# Fitting a minibinder to a greasy patch with charged edges

An exposed hydrophobic patch surrounded by charges poses two problems at once. A binder has to cover the nonpolar side chains closely enough to exclude water, while leaving each nearby charge either solvated or paired. The target here, a DUF2507 domain-containing protein from Bacillus thermotolerans, presented such a site to an 82-residue helical minibinder.

Target sequence: MIVTNQLEHQTKEEKSLMVPIFGYELIRDTLLTDILGKETSFILYWAGKSLARKFPCSTDEDLCSFFEEAGWGALRLLKEDKREKVFELTGPLIKRRLSIKENSAFTLESGFLAEQLTTQSHKEAEAVVETAKRAEDTVTITVKWT

Starting binder: NLIEQLRALIAELKKQREAVRAGKPVDTEKLKAYVAGAKDKPMKRLQILVLALDMMDDRDQDKGLTYTIGRAEEALAEAEAQ

The two are predicted to dock like this:
Amino acid sequence: MIVTNQLEHQTKEEKSLMVPIFGYELIRDTLLTDILGKETSFILYWAGKSLARKFPCSTDEDLCSFFEEAGWGALRLLKEDKREKVFELTGPLIKRRLSIKENSAFTLESGFLAEQLTTQSHKEAEAVVETAKRAEDTVTITVKWT
Amino acid sequence: NLIEQLRALIAELKKQREAVRAGKPVDTEKLKAYVAGAKDKPMKRLQILVLALDMMDDRDQDKGLTYTIGRAEEALAEAEAQ
Repeated sequence: MIVTNQLEHQTKEEKSLMVPIFGYELIRDTLLTDILGKETSFILYWAGKSLARKFPCSTDEDLCSFFEEAGWGALRLLKEDKREKVFELTGPLIKRRLSIKENSAFTLESGFLAEQLTTQSHKEAEAVVETAKRAEDTVTITVKWT
Repeated sequence: NLIEQLRALIAELKKQREAVRAGKPVDTEKLKAYVAGAKDKPMKRLQILVLALDMMDDRDQDKGLTYTIGRAEEALAEAEAQ
């Protein structure tokens, strides 16, 4: 009876509420798309910037934590120099969104990152989503300062 | 009537973009008047974009106006081709 022992050793995660993925997708992928129509990706980009202003992140660690808590995927910094940061986005939700052919442009996440880096650096930044690799279940987002 | 609405909206959007480039804020209330009561699909799409402009940061207004002008010009071209 090994299952019982694992349950006894788990800490309570009562602060980490869970919802069915259908409920998450109903709001984010179905309802938002129905309301915003063909302009969804454009509007979500600046909506991501608006969210960043409400939830400032001071460090890359803060960015990663926000993505995890928001259900946006596992974010990792791949590369940084004076002109850009390159982020990798992975995880089960990313794999699922990439398997759906329609309109997962990741512009909400991209706008959020662009505005966070703008605020952190006091220089305007914009983000570009690289072509996602379905075979690798990975999205790359490049944020460039002007 | 749709063609006339699109032409009037495009003219005002371009006027607003020139004003933004000269350092003035966008007059989104005037733009909203051009899209009020939209019933046709192209005008409903443009109404959504105009409402989004009202909520955009000043730094994004030129890009938002430019995008909206492009969508309106596409709609006008399609309407004129029918």

All structures and binding changes described here were computed, and none was measured.

On the target, I35, L36, F42, I43, W46 and A47 formed the patch, bordered by basic K38, K49 and R53 and acidic E39, E115, E124 and E126. The binder faced them with helix 3, helix 4 and the connecting loop. Each mutant was made from the baseline, meaning the best design up to that point, and compared with it. Mutations always refer to the binder.

## 1. M56F

M56F left the binder's predicted grip on the target about the same. The loop methionine had rested against target F42 and W46, and phenylalanine met the same two rings. Binder I48 also gained contact with target L36, but the mutation was not kept.

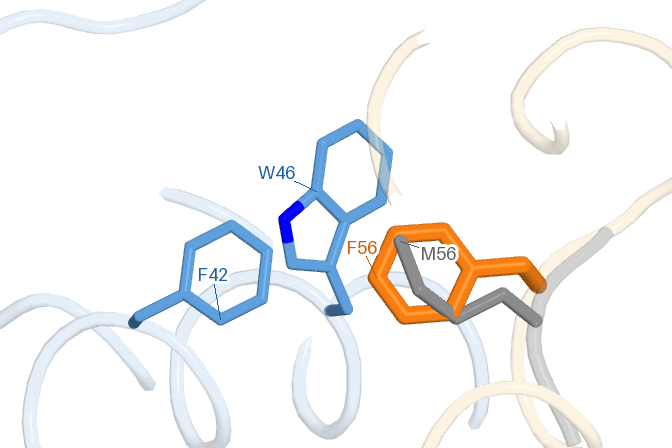
M56F beside target F42 and W46, with the old side chain in gray, the new one in orange and target residues in blue. Each close-up shows one of several predicted models, with close polar atoms joined by dashes; the text goes by what most predictions agree on, which may be fewer bonds.

## 2. D57Y

Taken on its own, D57Y appeared neutral for computed binding. The loop aspartate had lain against target R53 and formed a salt bridge with it. Tyrosine preserved the contact without the charge pairing, suggesting that this bridge was dispensable. The starting design remained the baseline.

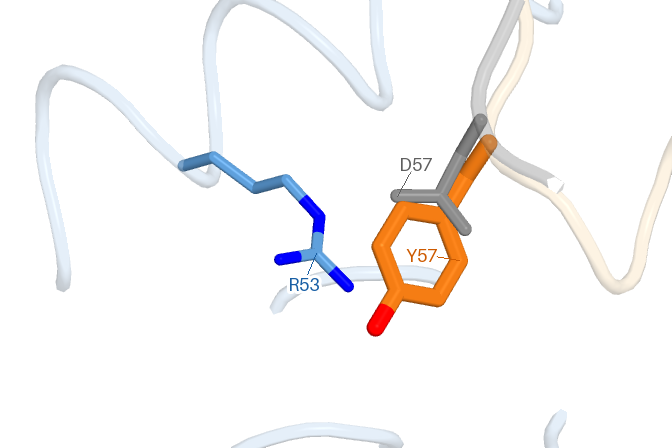
D57Y next to target R53.

## 3. D60E+Y67F+R71Y

Given D60E+Y67F+R71Y, the mutant was expected to fall far short of the baseline. On helix 4, D60 had paired with target K49 and R53, Y67 had hydrogen-bonded to target E39 while touching target F42, and R71 had leaned on that same glutamate. The mutations lengthened an acid, deleted a hydroxyl and removed a positive charge. No reliable bound arrangement emerged, and this mutant alone could not show which change was responsible.

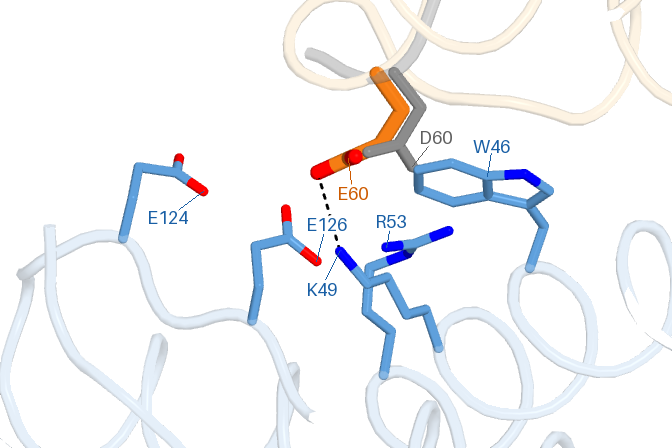
D60E among target W46, K49, R53, E124 and E126.

## 4. K63Y

Carrying K63Y, the binder was predicted to engage the target less readily. K63, on helix 4, had formed salt bridges with target E124 and E126. The mutant could not be placed with confidence, but a neutral ring probably made a poor substitute for a flexible cation beside these acids.

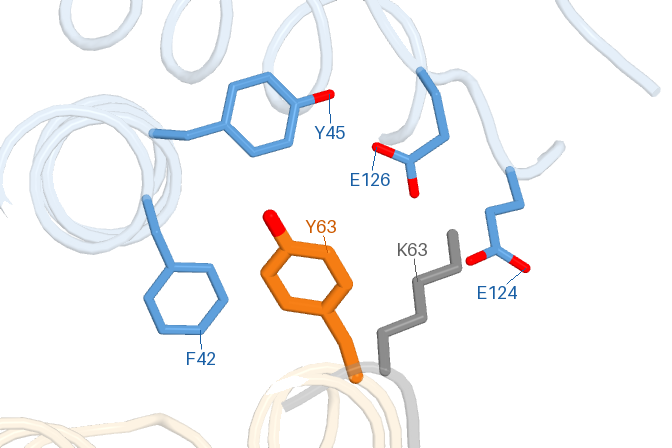
K63Y with target F42, Y45, E124 and E126.

## 5. L49Q

For L49Q, the predicted outcome was a large loss of affinity. The helix 3 leucine had nestled against target E39 and F42, whereas the mutant's position was uncertain. Glutamine is similar in size, but its amide needs hydrogen bonds to offset burial, which a phenylalanine surface was unlikely to supply.

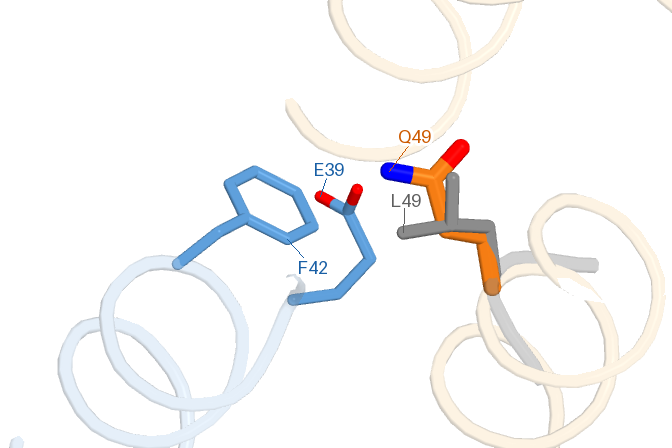
L49Q beside target E39 and F42.

## 6. R71H

With R71H in place, the modelled binder underperformed the baseline by a wide margin. The arginine had reached from helix 4 to target E39, though without a salt bridge. Histidine is shorter and mostly neutral, so lost reach or lost charge may have mattered. There was no trustworthy complex in which to check either idea.

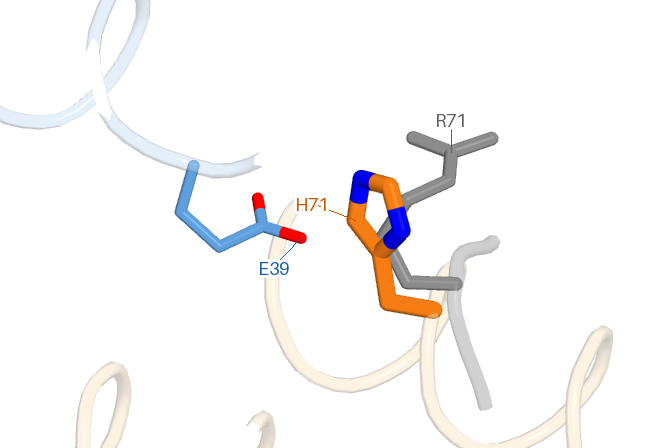
R71H near target E39.

## 7. D60E

D60E made the binder neither more nor less sticky in the prediction. Glutamate on helix 4 retained the salt bridge to target R53 and lost the one to target K49, but also escaped the like charge of target E126. Those effects may have cancelled, and aspartate stayed. The result pointed to Y67F, R71Y or the combination of changes as the trouble in mutant 3.

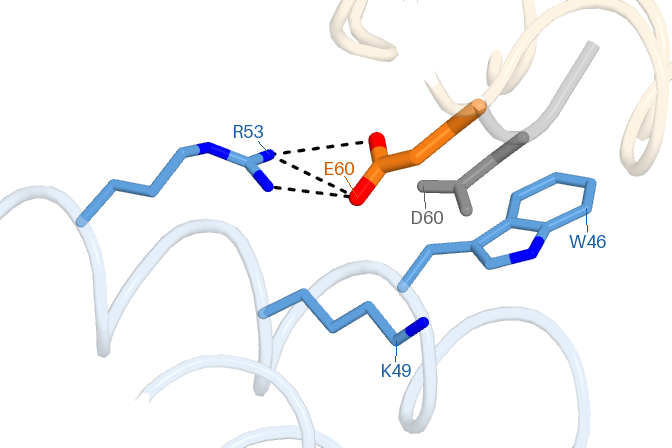
D60E with target W46, K49 and R53.

## 8. I48Y

By itself, I48Y appeared to strongly disfavor modelled binding. The helix 3 isoleucine had only grazed target I35, L36 and I43. Light contact need not mean spare room, and a broad, rigid ring may not have fitted. That remained an inference, because the mutant had no well-defined binding mode.

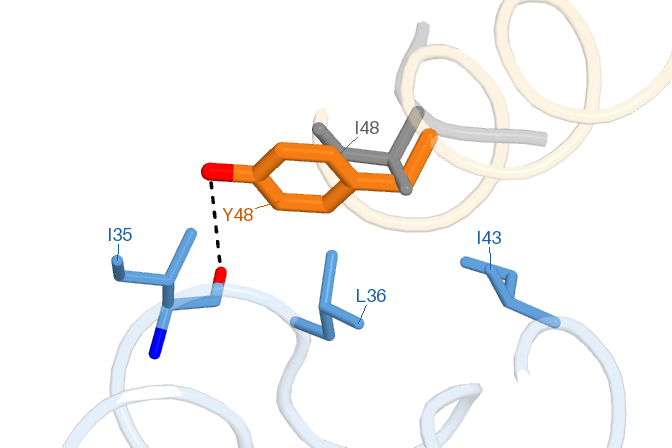
I48Y facing target I35, L36 and I43.

## 9. R45K+R59Q+R71S

The R45K+R59Q+R71S mutant was expected to bind far more weakly than the baseline. R45, on helix 3, had touched target K38 and formed a salt bridge with target E39. On helix 4, R59 had paired with target E115, and R71 had rested on target E39. All three arginines had thus faced acids, but with no dependable structure and simultaneous changes, the loss could not be apportioned.

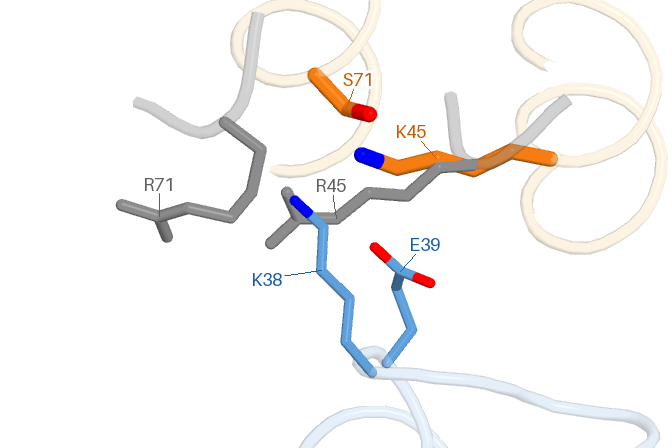
R45K+R71S around target K38 and E39.

## 10. M55L

After M55L, the binder was predicted to bind more readily. Methionine, at the end of helix 3, had merely brushed target W46. Leucine settled against target A47, its backbone hydrogen-bonded to target R53, and binder I48 came into contact with target L36. The compact, branched side chain may have seated the helix better, even though binder D57 now lay near the like charge of target E115. This mutant became the baseline.

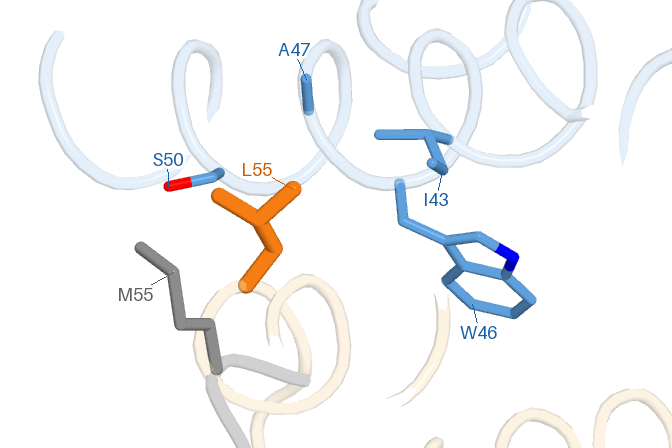
M55L among target I43, W46, A47 and S50.

## 11. R45K+L49I+Y67D

For R45K+L49I+Y67D, the prediction was a steep drop in affinity. In the baseline, R45 had paired with target E39, L49 had covered target E39, F42 and I43, and Y67 had contacted target E39 and F42. The mutations shortened a cation, shifted an aliphatic branch and put an acid where it could repel the glutamate. Any of these could have contributed, and the resulting complex was too uncertain to interpret.

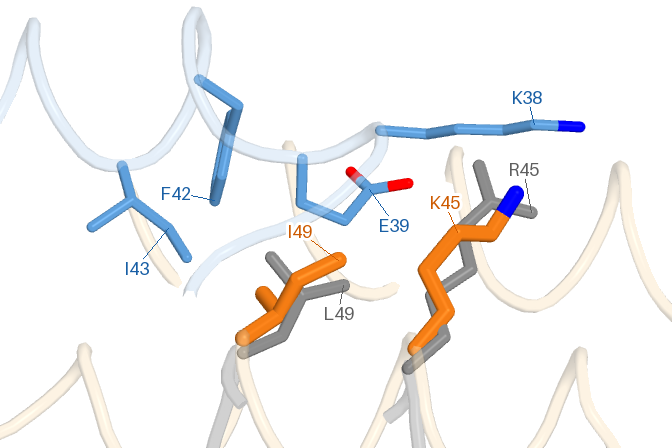
R45K+L49I with target K38, E39, F42 and I43.

## 12. D60V

With D60V, the binder fared much worse than the baseline in computed binding. The helix 4 aspartate had lain against target W46 and paired with target K49, despite nearby target E124 and E126. Valine yielded no convincing placement. Since glutamate had been tolerated earlier, the position seemed to prefer an acid, although valine's poor fit to helices could also have contributed.

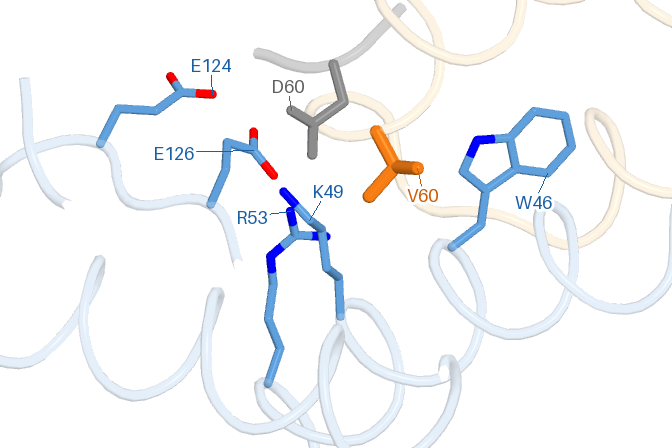
D60V among target W46, K49, R53, E124 and E126.

## 13. I48R

I48R left predicted binding essentially unchanged and was not carried forward. Arginine maintained this helix 3 position's contact with target L36 and added a hydrogen bond to the backbone of target I35, while binder R45 came to rest on target K38. Its flexible chain may have adapted where tyrosine's ring could not, but the extra contacts brought no evident benefit.

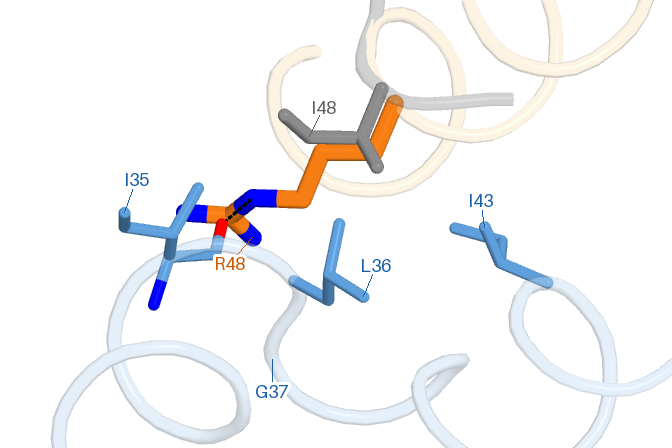
I48R beside target I35, L36, G37 and I43.

## 14. A52E

Alone, A52E was computed to disfavor binding heavily. The alanine methyl on helix 3 had sat directly against target I43. Glutamate would have brought both bulk and charge to that nonpolar contact, a plausible explanation, although its actual placement was unresolved.

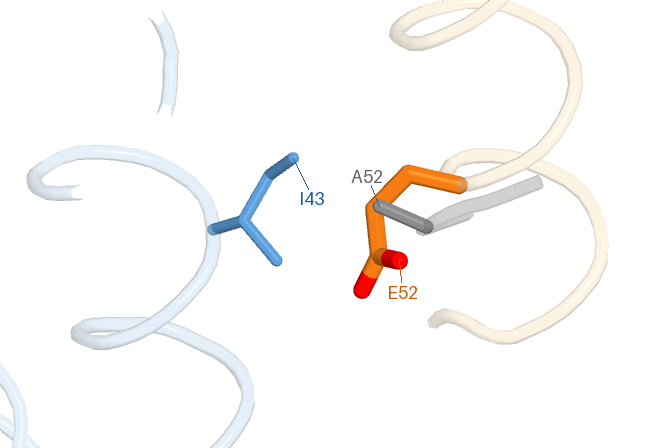
A52E opposite target I43.

## 15. R71Y

Given R71Y, the binder was expected to trail far behind the baseline. The helix 4 arginine had only skimmed target E39, and the mutant gave no credible complex, so direct contacts did not explain the size of the loss. As with histidine, reduced attraction to the target's acids was one possibility. This mutation might have sufficed to spoil mutant 3, although the baseline had since changed.

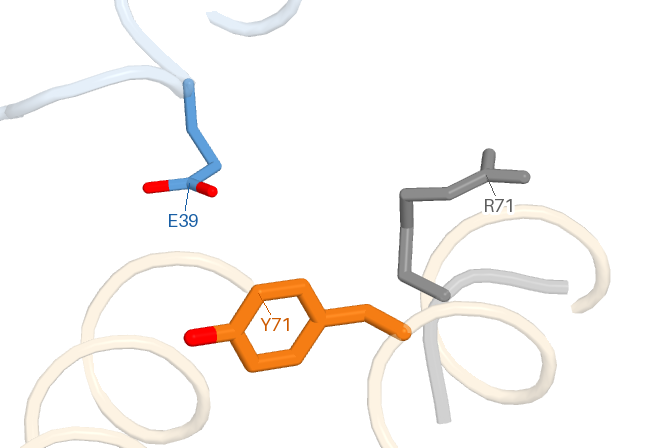
R71Y near target E39.

## 16. M56F

Now combined with the retained M55L, M56F was predicted to help the binder engage more readily. The loop phenylalanine again met target F42 and W46, as methionine had. Elsewhere, binder R45 gained contact with target K38, and binder D57 lost its salt bridge to target R53. The same mutation had been neutral in the starting design, so neighboring L55 may have positioned the ring to better advantage. A neutral mutation can merit retesting once its surroundings change. The baseline became M55L+M56F.

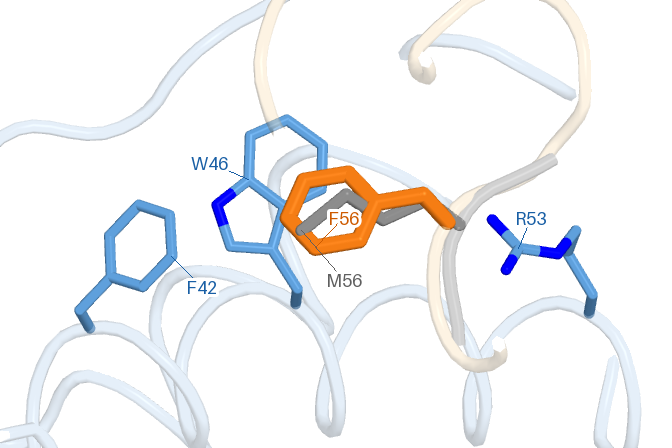
M56F with target F42, W46 and R53.

## 17. V20L

For V20L, the computed result was a loss of affinity. Neither valine nor leucine at this helix 1 position made persistent contact with the target, so the interface offered no explanation. The larger side chain may have disturbed the binder's own packing.

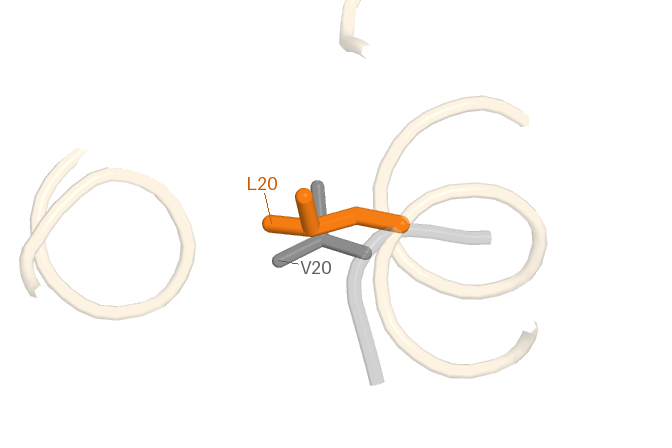
V20L, with no target residue close enough to be drawn.

## 18. Y67Q

With Y67Q in place, the binder was predicted to underperform the baseline badly. The helix 4 tyrosine had lain across target E39 and F42 and hydrogen-bonded to the glutamate. Glutamine still touched target F42 but lost both interactions with target E39. Although it can form hydrogen bonds, it apparently lacked the reach and flat surface to serve both partners.

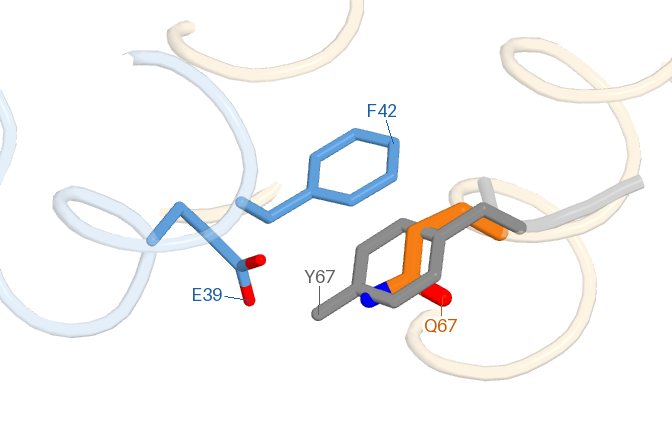
Y67Q beside target E39 and F42.

## 19. Y34H+A52S+D57S

Together, Y34H+A52S+D57S rendered the modelled binder stickier toward the target, and all three were kept. Position 34, on helix 2, had no lasting target contact before or after. On helix 3, S52 preserved alanine's contact with target I43, consistent with a need for small size there. In the loop, S57 only grazed target R53, where aspartate had packed against it, and binder R59 no longer sat near that arginine's like charge. Reduced repulsion may have helped, but no single mutation could be credited.

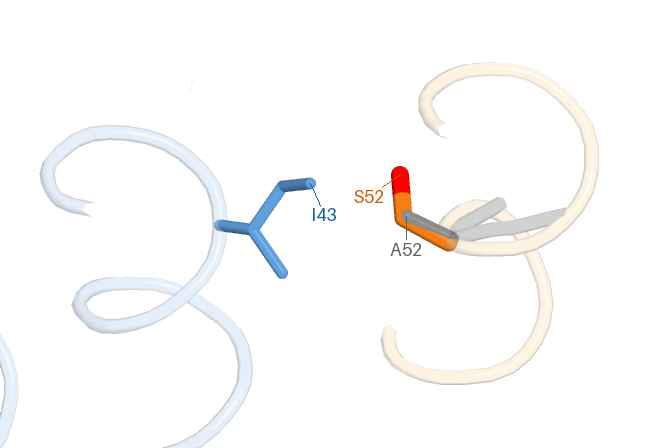
A52S opposite target I43.

## The resulting design

The best design carried Y34H+A52S+M55L+M56F+D57S. It was predicted to bind far better than the starting binder, with a confidently modelled interface.

Final binder: NLIEQLRALIAELKKQREAVRAGKPVDTEKLKAHVAGAKDKPMKRLQILVLSLDLFSDRDQDKGLTYTIGRAEEALAEAEAQ

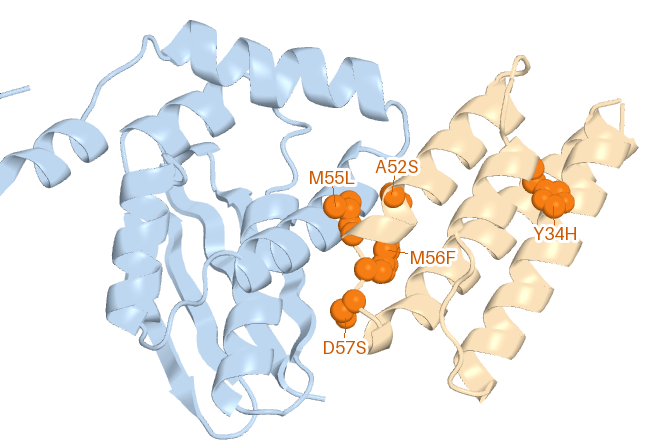
The whole final complex, with the target in pale blue, the binder in pale orange and side chains that differ from the start as orange spheres.

## What this target wants from a binder

At the center, the predictions favored closely fitted nonpolar side chains: binder L49 against target F42 and I43, L55 against target W46 and A47, and F56 against target F42 and W46. Phenylalanine helped only once L55 was present. Binder position 52 suited a small residue, alanine or serine, opposite target I43. Position 48, beside target L36, accepted isoleucine or flexible arginine.

Around the edge, the predictions favored partners for the target's acids. Binder Y67 supplied a ring and a hydrogen bond at target E39, and K63 supplied a positive charge for target E124 and E126. Binder R45 and R59 paired with target E39 and E115 respectively, though neither was tested alone. Arginine was preferred at binder position 71 despite its slight contact. An acid was preferred at 60, even though D60 finished against target W46 without its earlier salt bridges, while the acid at 57 was dispensable.

The changes to avoid, according to the predictions, were a polar amide at binder position 49, a large charged residue at 52, a bulky ring at 48, valine at 60 and leucine at the remote position 20. They likewise argued against trading the tyrosine at 67 for a shorter polar side chain, or the long cations at 63 and 71 for aromatic rings.